Designing a nanobody against a bacterial glutaredoxin

The target is a glutaredoxin from a Eubacteriaceae bacterium, a member of a family of small proteins that carry out thiol-disulfide exchange. The binding site surrounds its Cys-Pro-Trp-Cys motif and includes the neighboring loops and helices. All structures and binding outcomes described here are computed, and none has been measured.

Target sequence: MKKVTIYSADACPWCVRAKRLMDANDIKYDEIKLEFDSKEFDELVERTKMQTVPQIFFGDELIGGFPELQAIVDQGKFEEMIK

Starting nanobody: DVQLVESGGGLVQAGGSLRLSCAASGFDFSSYDMYWGRQAPGKGREWVSGISPSDDESAYASSVKGRFTISRDNAKNTLYLQMNNLKPEDTALYYCVKEKYNTYGMMFLSGRGYYWGQGTQVTVSS

This is the structural model for those sequences.
Amino acid sequence: MKKVTIYSADACPWCVRAKRLMDANDIKYDEIKLEFDSKEFDELVERTKMQTVPQIFFGDELIGGFPELQAIVDQGKFEEMIK
Amino acid sequence: DVQLVESGGGLVQAGGSLRLSCAASGFDFSSYDMYWGRQAPGKGREWVSGISPSDDESAYASSVKGRFTISRDNAKNTLYLQMNNLKPEDTALYYCVKEKYNTYGMMFLSGRGYYWGQGTQVTVSS
Repeated sequence: MKKVTIYSADACPWCVRAKRLMDANDIKYDEIKLEFDSKEFDELVERTKMQTVPQIFFGDELIGGFPELQAIVDQGKFEEMIK
Repeated sequence: DVQLVESGGGLVQAGGSLRLSCAASGFDFSSYDMYWGRQAPGKGREWVSGISPSDDESAYASSVKGRFTISRDNAKNTLYLQMNNLKPEDTALYYCVKEKYNTYGMMFLSGRGYYWGQGTQVTVSS
């Protein structure tokens, strides 16, 4: 089973929604909180070319942000995608 | 011509409360995530709180969670921050902050993606 990771930040409503969605669906995840304009965020952007949070990974695969996660859950594809 | 005009700051004793307001104009207020940020003397800017367009989701920095409440009134194009149990470390210039572009469910972590107001000073004395 692939590990779910969410990169998030303080004061981010969409990060809260993503975590709530995962909690409601019994999806376990690790959270990595990023600081505004941090080196850690710059390194993540270099990997993903996304300048926003949340950034959600299944294993090493970037799924995207909240809209992409919501779509996967709505389509019932989460279990398939983490195998 | 985005305008963000903060008010409600002032001098308050530790343990006290203040309510900040931000009058917004020049854009469709109800379509955007809105934020409060702050900058203490000699420190970098810090995110304080954010709220979704429909006010159905709010988020807070850990340092203010449980003490501050963000809210919005989309009919009045106004953003609010209720600050309770204020501490000397809350002393800062507080800014109303708007995303430059609608991100549709995301938050930029770069200052270049935001309009910041002029700020309102909050000073918390012990």

Residues are numbered sequentially along each chain, without an antibody numbering scheme. In the starting model, the nanobody's CDR1 meets target W14, CDR2 lies against target A11 through R20, and CDR3 follows the target loop from Q51 to V53. Every substitution is made in the nanobody, and each variant is compared with the baseline, the best design so far.

The first variant, S52F/P53W/M106K/M107I, comes out far behind in the prediction, with no reliable binding pose. CDR2 residues S52 and P53 only graze target P13 and W14, while in CDR3, M106 rests on target T52 and M107 on target A11 and C12. The aromatic rings may crowd the site, but the four changes cannot be separated.

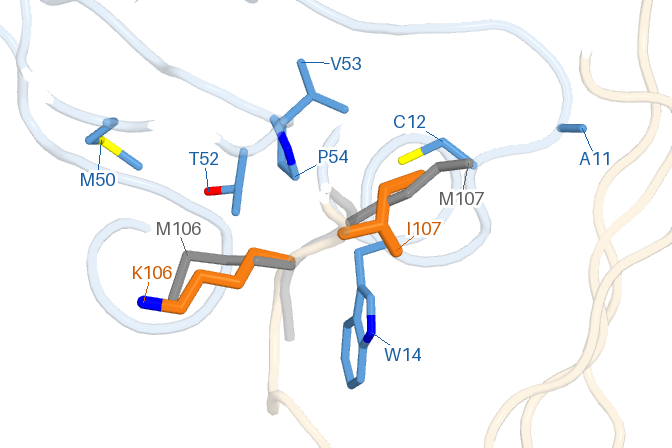
M107I and M106K near target C12, T52 and V53, with old side chains gray, new ones orange and target residues blue. Only one of the repeated predictions is pictured each time, with dashes for its possible hydrogen bonds; a bond that most other predictions lack is treated as absent in the text.

G105V/M107L/L109V/S110H comes out level with the baseline and is set aside. Binder L109 reaches a largely hydrophobic pocket formed by target A9, L34, F41 and V53, whereas the shorter valine touches only target Q51. L107 also gives up the methionine's contacts. New ones may compensate, including H110 packing on target F36 and hydrogen bonding to target D37.

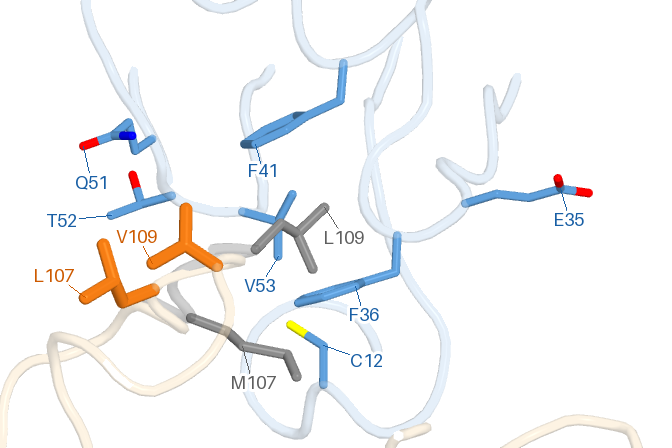
L109V and M107L beside target C12, F41, Q51 and V53.

With P53K/S58T, the design comes out ahead in the prediction and becomes the baseline. The two CDR2 sites offer little explanation: K53 has no lasting target contact, and T58 only brushes target V16, as the serine does. Binder Y104 now packs on target W14 and P67, so the effect may be indirect.

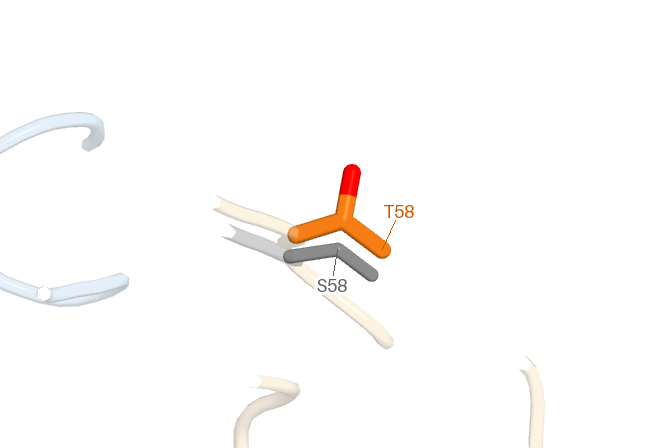
S58T, with no target residue near enough to be drawn.

The single substitution A59M puts the design far behind, and no convincing complex is predicted. This CDR2 alanine sits against target A11, C12 and P13. A methyl group apparently fills the available space, leaving no room for methionine.

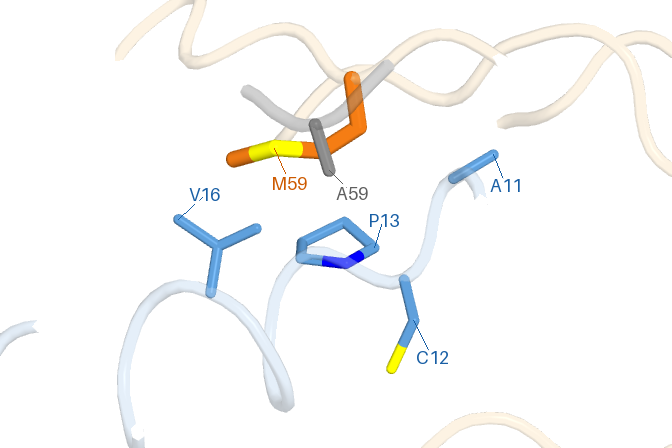
A59M beside target A11, C12, P13 and V16.

Y35F/G50L/S52E/L109T also falls far behind in the prediction, again without a dependable pose. In the baseline, binder Y35 and G50 lie by target P13, and S52 packs on target W14. Leucine adds bulk at position 50, while threonine brings a short, polar side chain to the pocket that L109 fills. Either could hurt, though neither is tested alone.

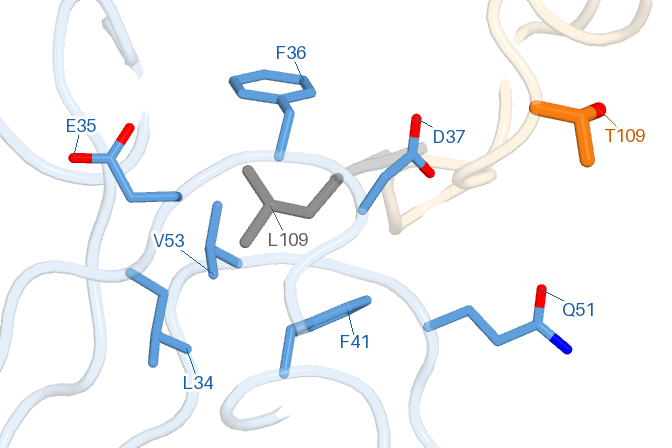
L109T laid onto the earlier design's pose, among target L34, F36, F41 and V53.

The prediction for M107Y/G111R is essentially unchanged, so the baseline stays. Y107 moves to target Q51 and T52, while binder M106 takes over both the packing on target C12 and the backbone hydrogen bond to target V53. The loop seems to slip by one residue and preserve these interactions. R111 loses the glycine's backbone bond to target D37.

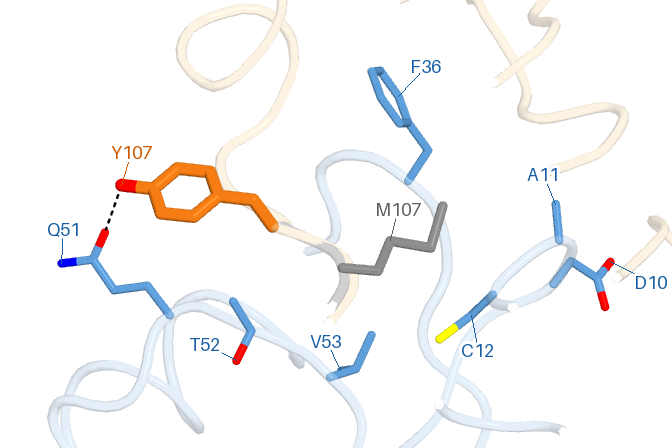
M107Y near target C12, Q51, T52 and V53.

Y35H/Y104A/F108Y/S110T comes out far behind, with no trustworthy pose predicted. Alanine removes the binder ring that packs on target W14, F66 and P67, and the aromatic residues facing target P13, Q51 and T52 change too. The loss cannot be assigned to any one substitution.

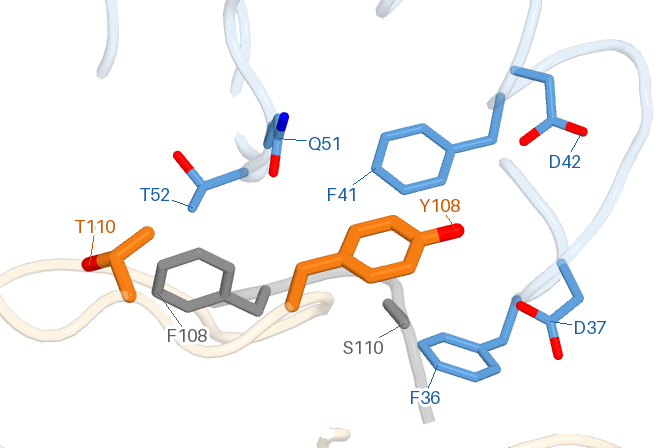
F108Y and S110T near target F36, D37, Q51 and T52.

S52D/M106G/L109I/G111S moves ahead in the prediction, and all four substitutions are carried forward. Binder D52 forms a salt bridge with target R17, pairing opposite charges. I109 keeps the leucine's backbone bonds to target D37 and Q51 and packs on target F41, V45, T52 and V53. S111 adds a side-chain hydrogen bond to target D37. Together these plausibly outweigh the packing lost from G106 on target T52 and from Y104 on target W14.

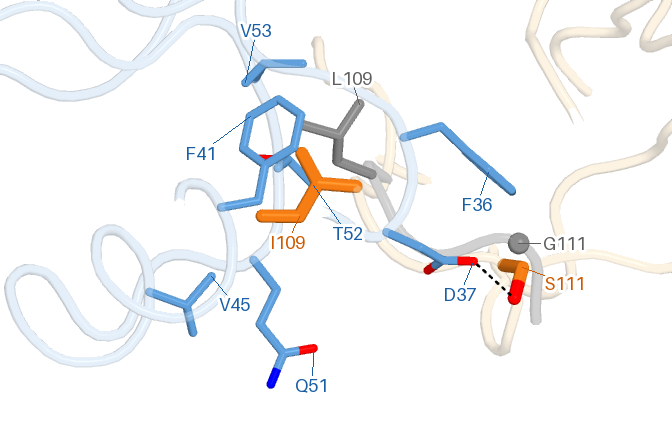
L109I and G111S beside target D37, F41, V45 and V53.

Y104T/I109L ties with the new baseline in the prediction and is not kept. Binder Y104 now only skims target P67, and threonine does the same. Leucine returns to target A9 and L34 while retaining F41 and V53, suggesting that the pocket accepts either isomer.

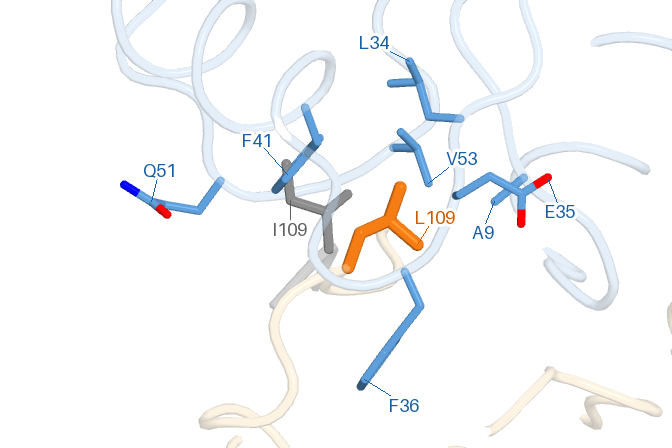
I109L among target A9, L34, F41 and V53.

G50A comes out behind in the prediction. The added CDR2 methyl group packs on target P13, but binder D33 loses its hydrogen bond to target W14, and binder E57 loses contact with target V16. Even this small addition seems to push the surfaces out of alignment, so a new contact need not be a net gain.

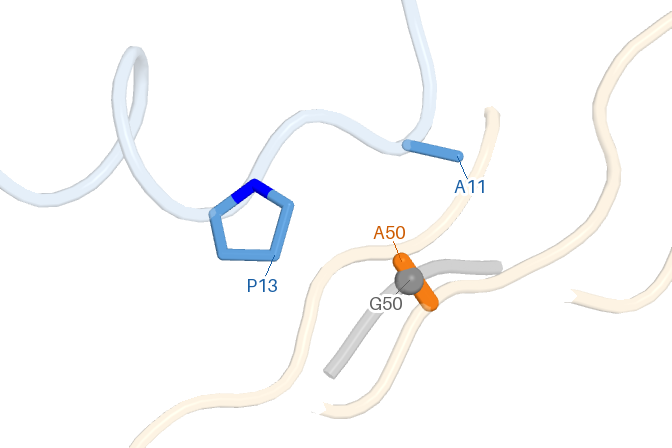
G50A next to target A11 and P13.

For S110K the predicted result is a draw, and serine is retained. Where the serine hardly reaches target D37, lysine packs against it and forms a salt bridge with target D42. Exposed ion pairs often yield little because both charges must shed water, which may apply here.

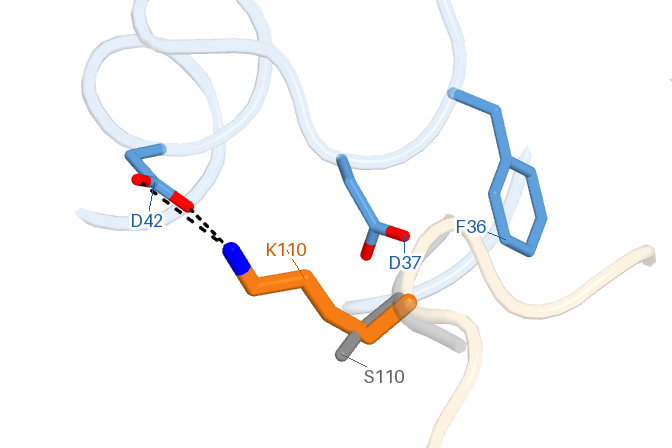
S110K near target F36, D37 and D42.

G50S/Y104L lands far behind in the prediction. L104, like the tyrosine, makes only slight contact with target P67. S50 packs on target P13 and hydrogen bonds to the backbone of target A11, but binder D33 again loses its bond to target W14, and binder E57 leaves target P13 and V16. The resemblance to G50A points toward crowding at position 50.

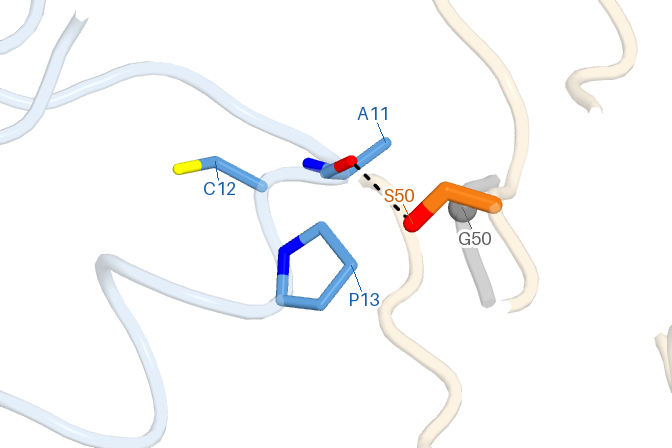
G50S beside target A11, C12 and P13.

E99P/Y104T/G105S/I109L comes out neither ahead nor behind in the prediction, leaving the baseline in place. Binder position 99 has no stable target contact before or after, T104 remains peripheral, and L109 occupies its familiar pocket. S105 packs on target W14 and P67, which glycine only grazes, without an overall benefit in this combination.

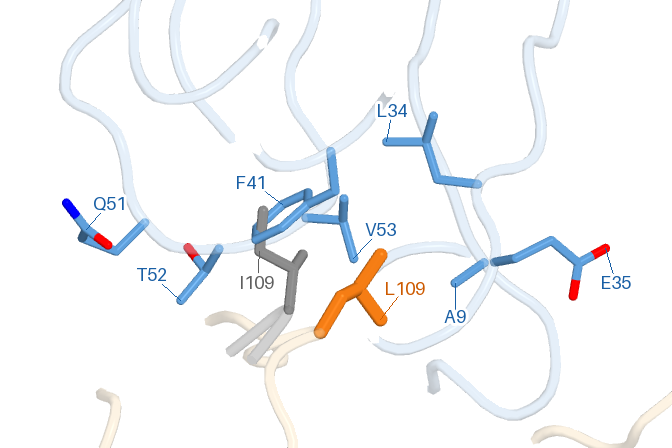
I109L near target A9, L34, F41 and V53.

The prediction places D52E/T58L behind the baseline. Binder E52 preserves the salt bridge with target R17 and adds packing on target W14 and R17, while L58 stays at the fringe of target V16. These contacts do not explain the decline.

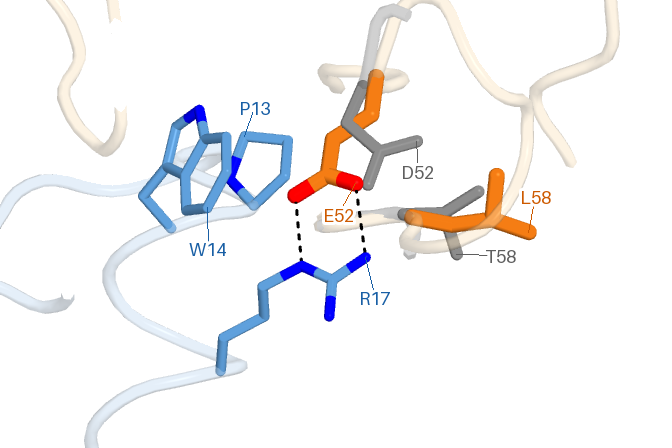
D52E and T58L with target P13, W14 and R17.

G50S/D52E/G105E/S110T finishes far behind in the prediction. E52 keeps the bridge to target R17, E105 touches target P67, and T110 reaches target F41. However, S50 again presses on target P13, and binder D33 and E57 lose the same contacts as in G50S/Y104L. Position 50 is the leading suspect, though the others may contribute.

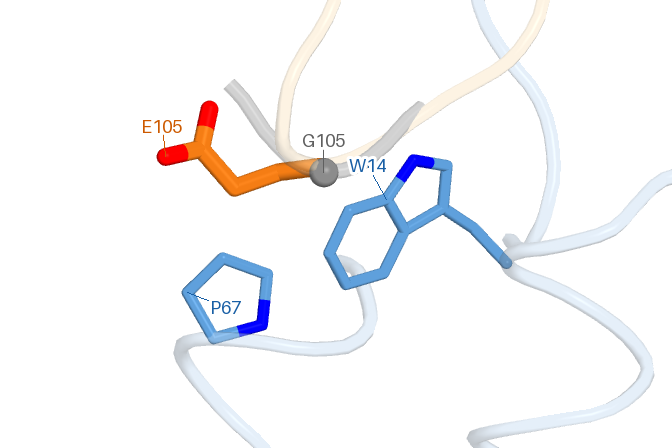
G105E beside target W14 and P67.

G50Y/I51T/G106N/M107S likewise comes out far behind in the prediction. Binder Y50 lies on target A11 and P13, and the bond from binder D33 to target W14 disappears once more. Binder E57 replaces D52 as the partner of target R17, T51 makes no sustained contact, and N106 touches target T52. S107 keeps the backbone bond to target V53 but loses the packing on target A11 and C12. Crowding and lost packing may both matter.

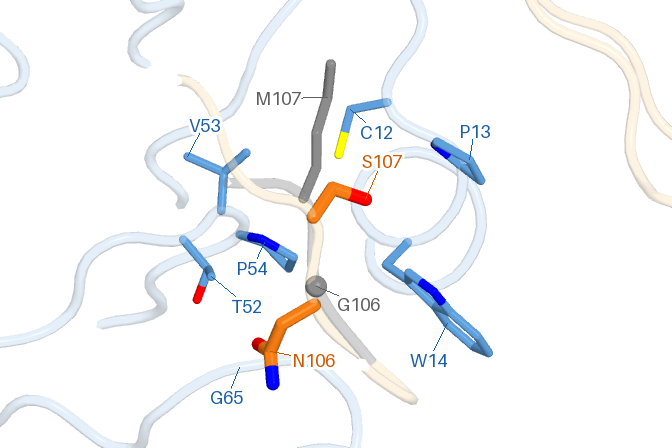
M107S and G106N near target C12, W14, T52 and V53.

G105P comes out ahead in the prediction and is adopted. The proline ring packs on target W14 and P67, where glycine makes only glancing contact. Neighboring binder Y104 now rests on target M50 and hydrogen bonds to target E68 and the backbone of target G65. Proline probably supplies a nonpolar surface while stiffening CDR3 in a shape that positions the tyrosine.

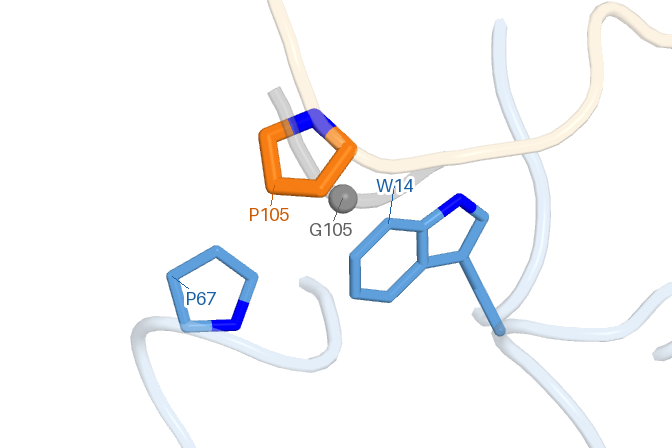
G105P beside target W14 and P67.

This last variant is the best overall. It carries S52D/P53K/S58T/G105P/M106G/L109I/G111S and comes out far ahead of the starting nanobody in the prediction, with a confidently modelled interface.

Final nanobody: DVQLVESGGGLVQAGGSLRLSCAASGFDFSSYDMYWGRQAPGKGREWVSGIDKSDDETAYASSVKGRFTISRDNAKNTLYLQMNNLKPEDTALYYCVKEKYNTYPGMFISSRGYYWGQGTQVTVSS

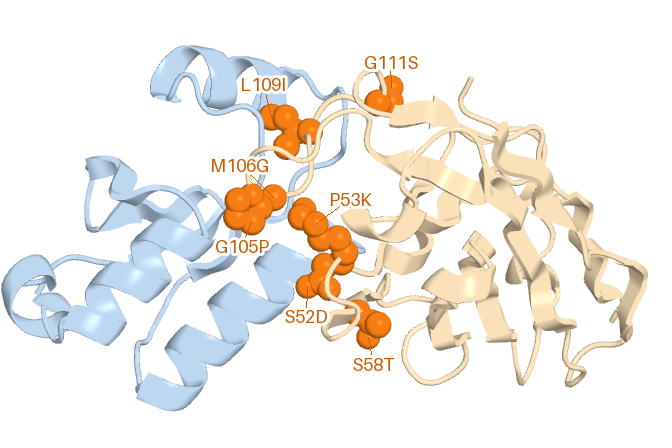
The final complex, with the target pale blue, the nanobody pale orange and side chains that differ from the start as orange spheres.

The predictions favor a close fit over target A11, C12 and P13, with glycine at binder position 50 and alanine at 59. Around this patch they favor acidic residues: binder D33 bonded to target W14, D52 paired with target R17, and E57 paired with target R20. In CDR3, the preferred arrangement has P105 against target W14 and P67, Y104 reaching target G65 and E68, F108 on target Q51 and T52, and isoleucine or leucine at 109 against target F41 and V53. Binder M107 and I109 hold the loop through backbone bonds to target V53, Q51 and D37, and S111 adds a small polar partner for target D37.

The clearest changes to avoid, by these predictions, are any side chain at binder position 50 and added bulk at 59. An extra salt bridge at 110 brings no predicted gain, and new contacts are a poor trade when they displace those around target P13 and W14.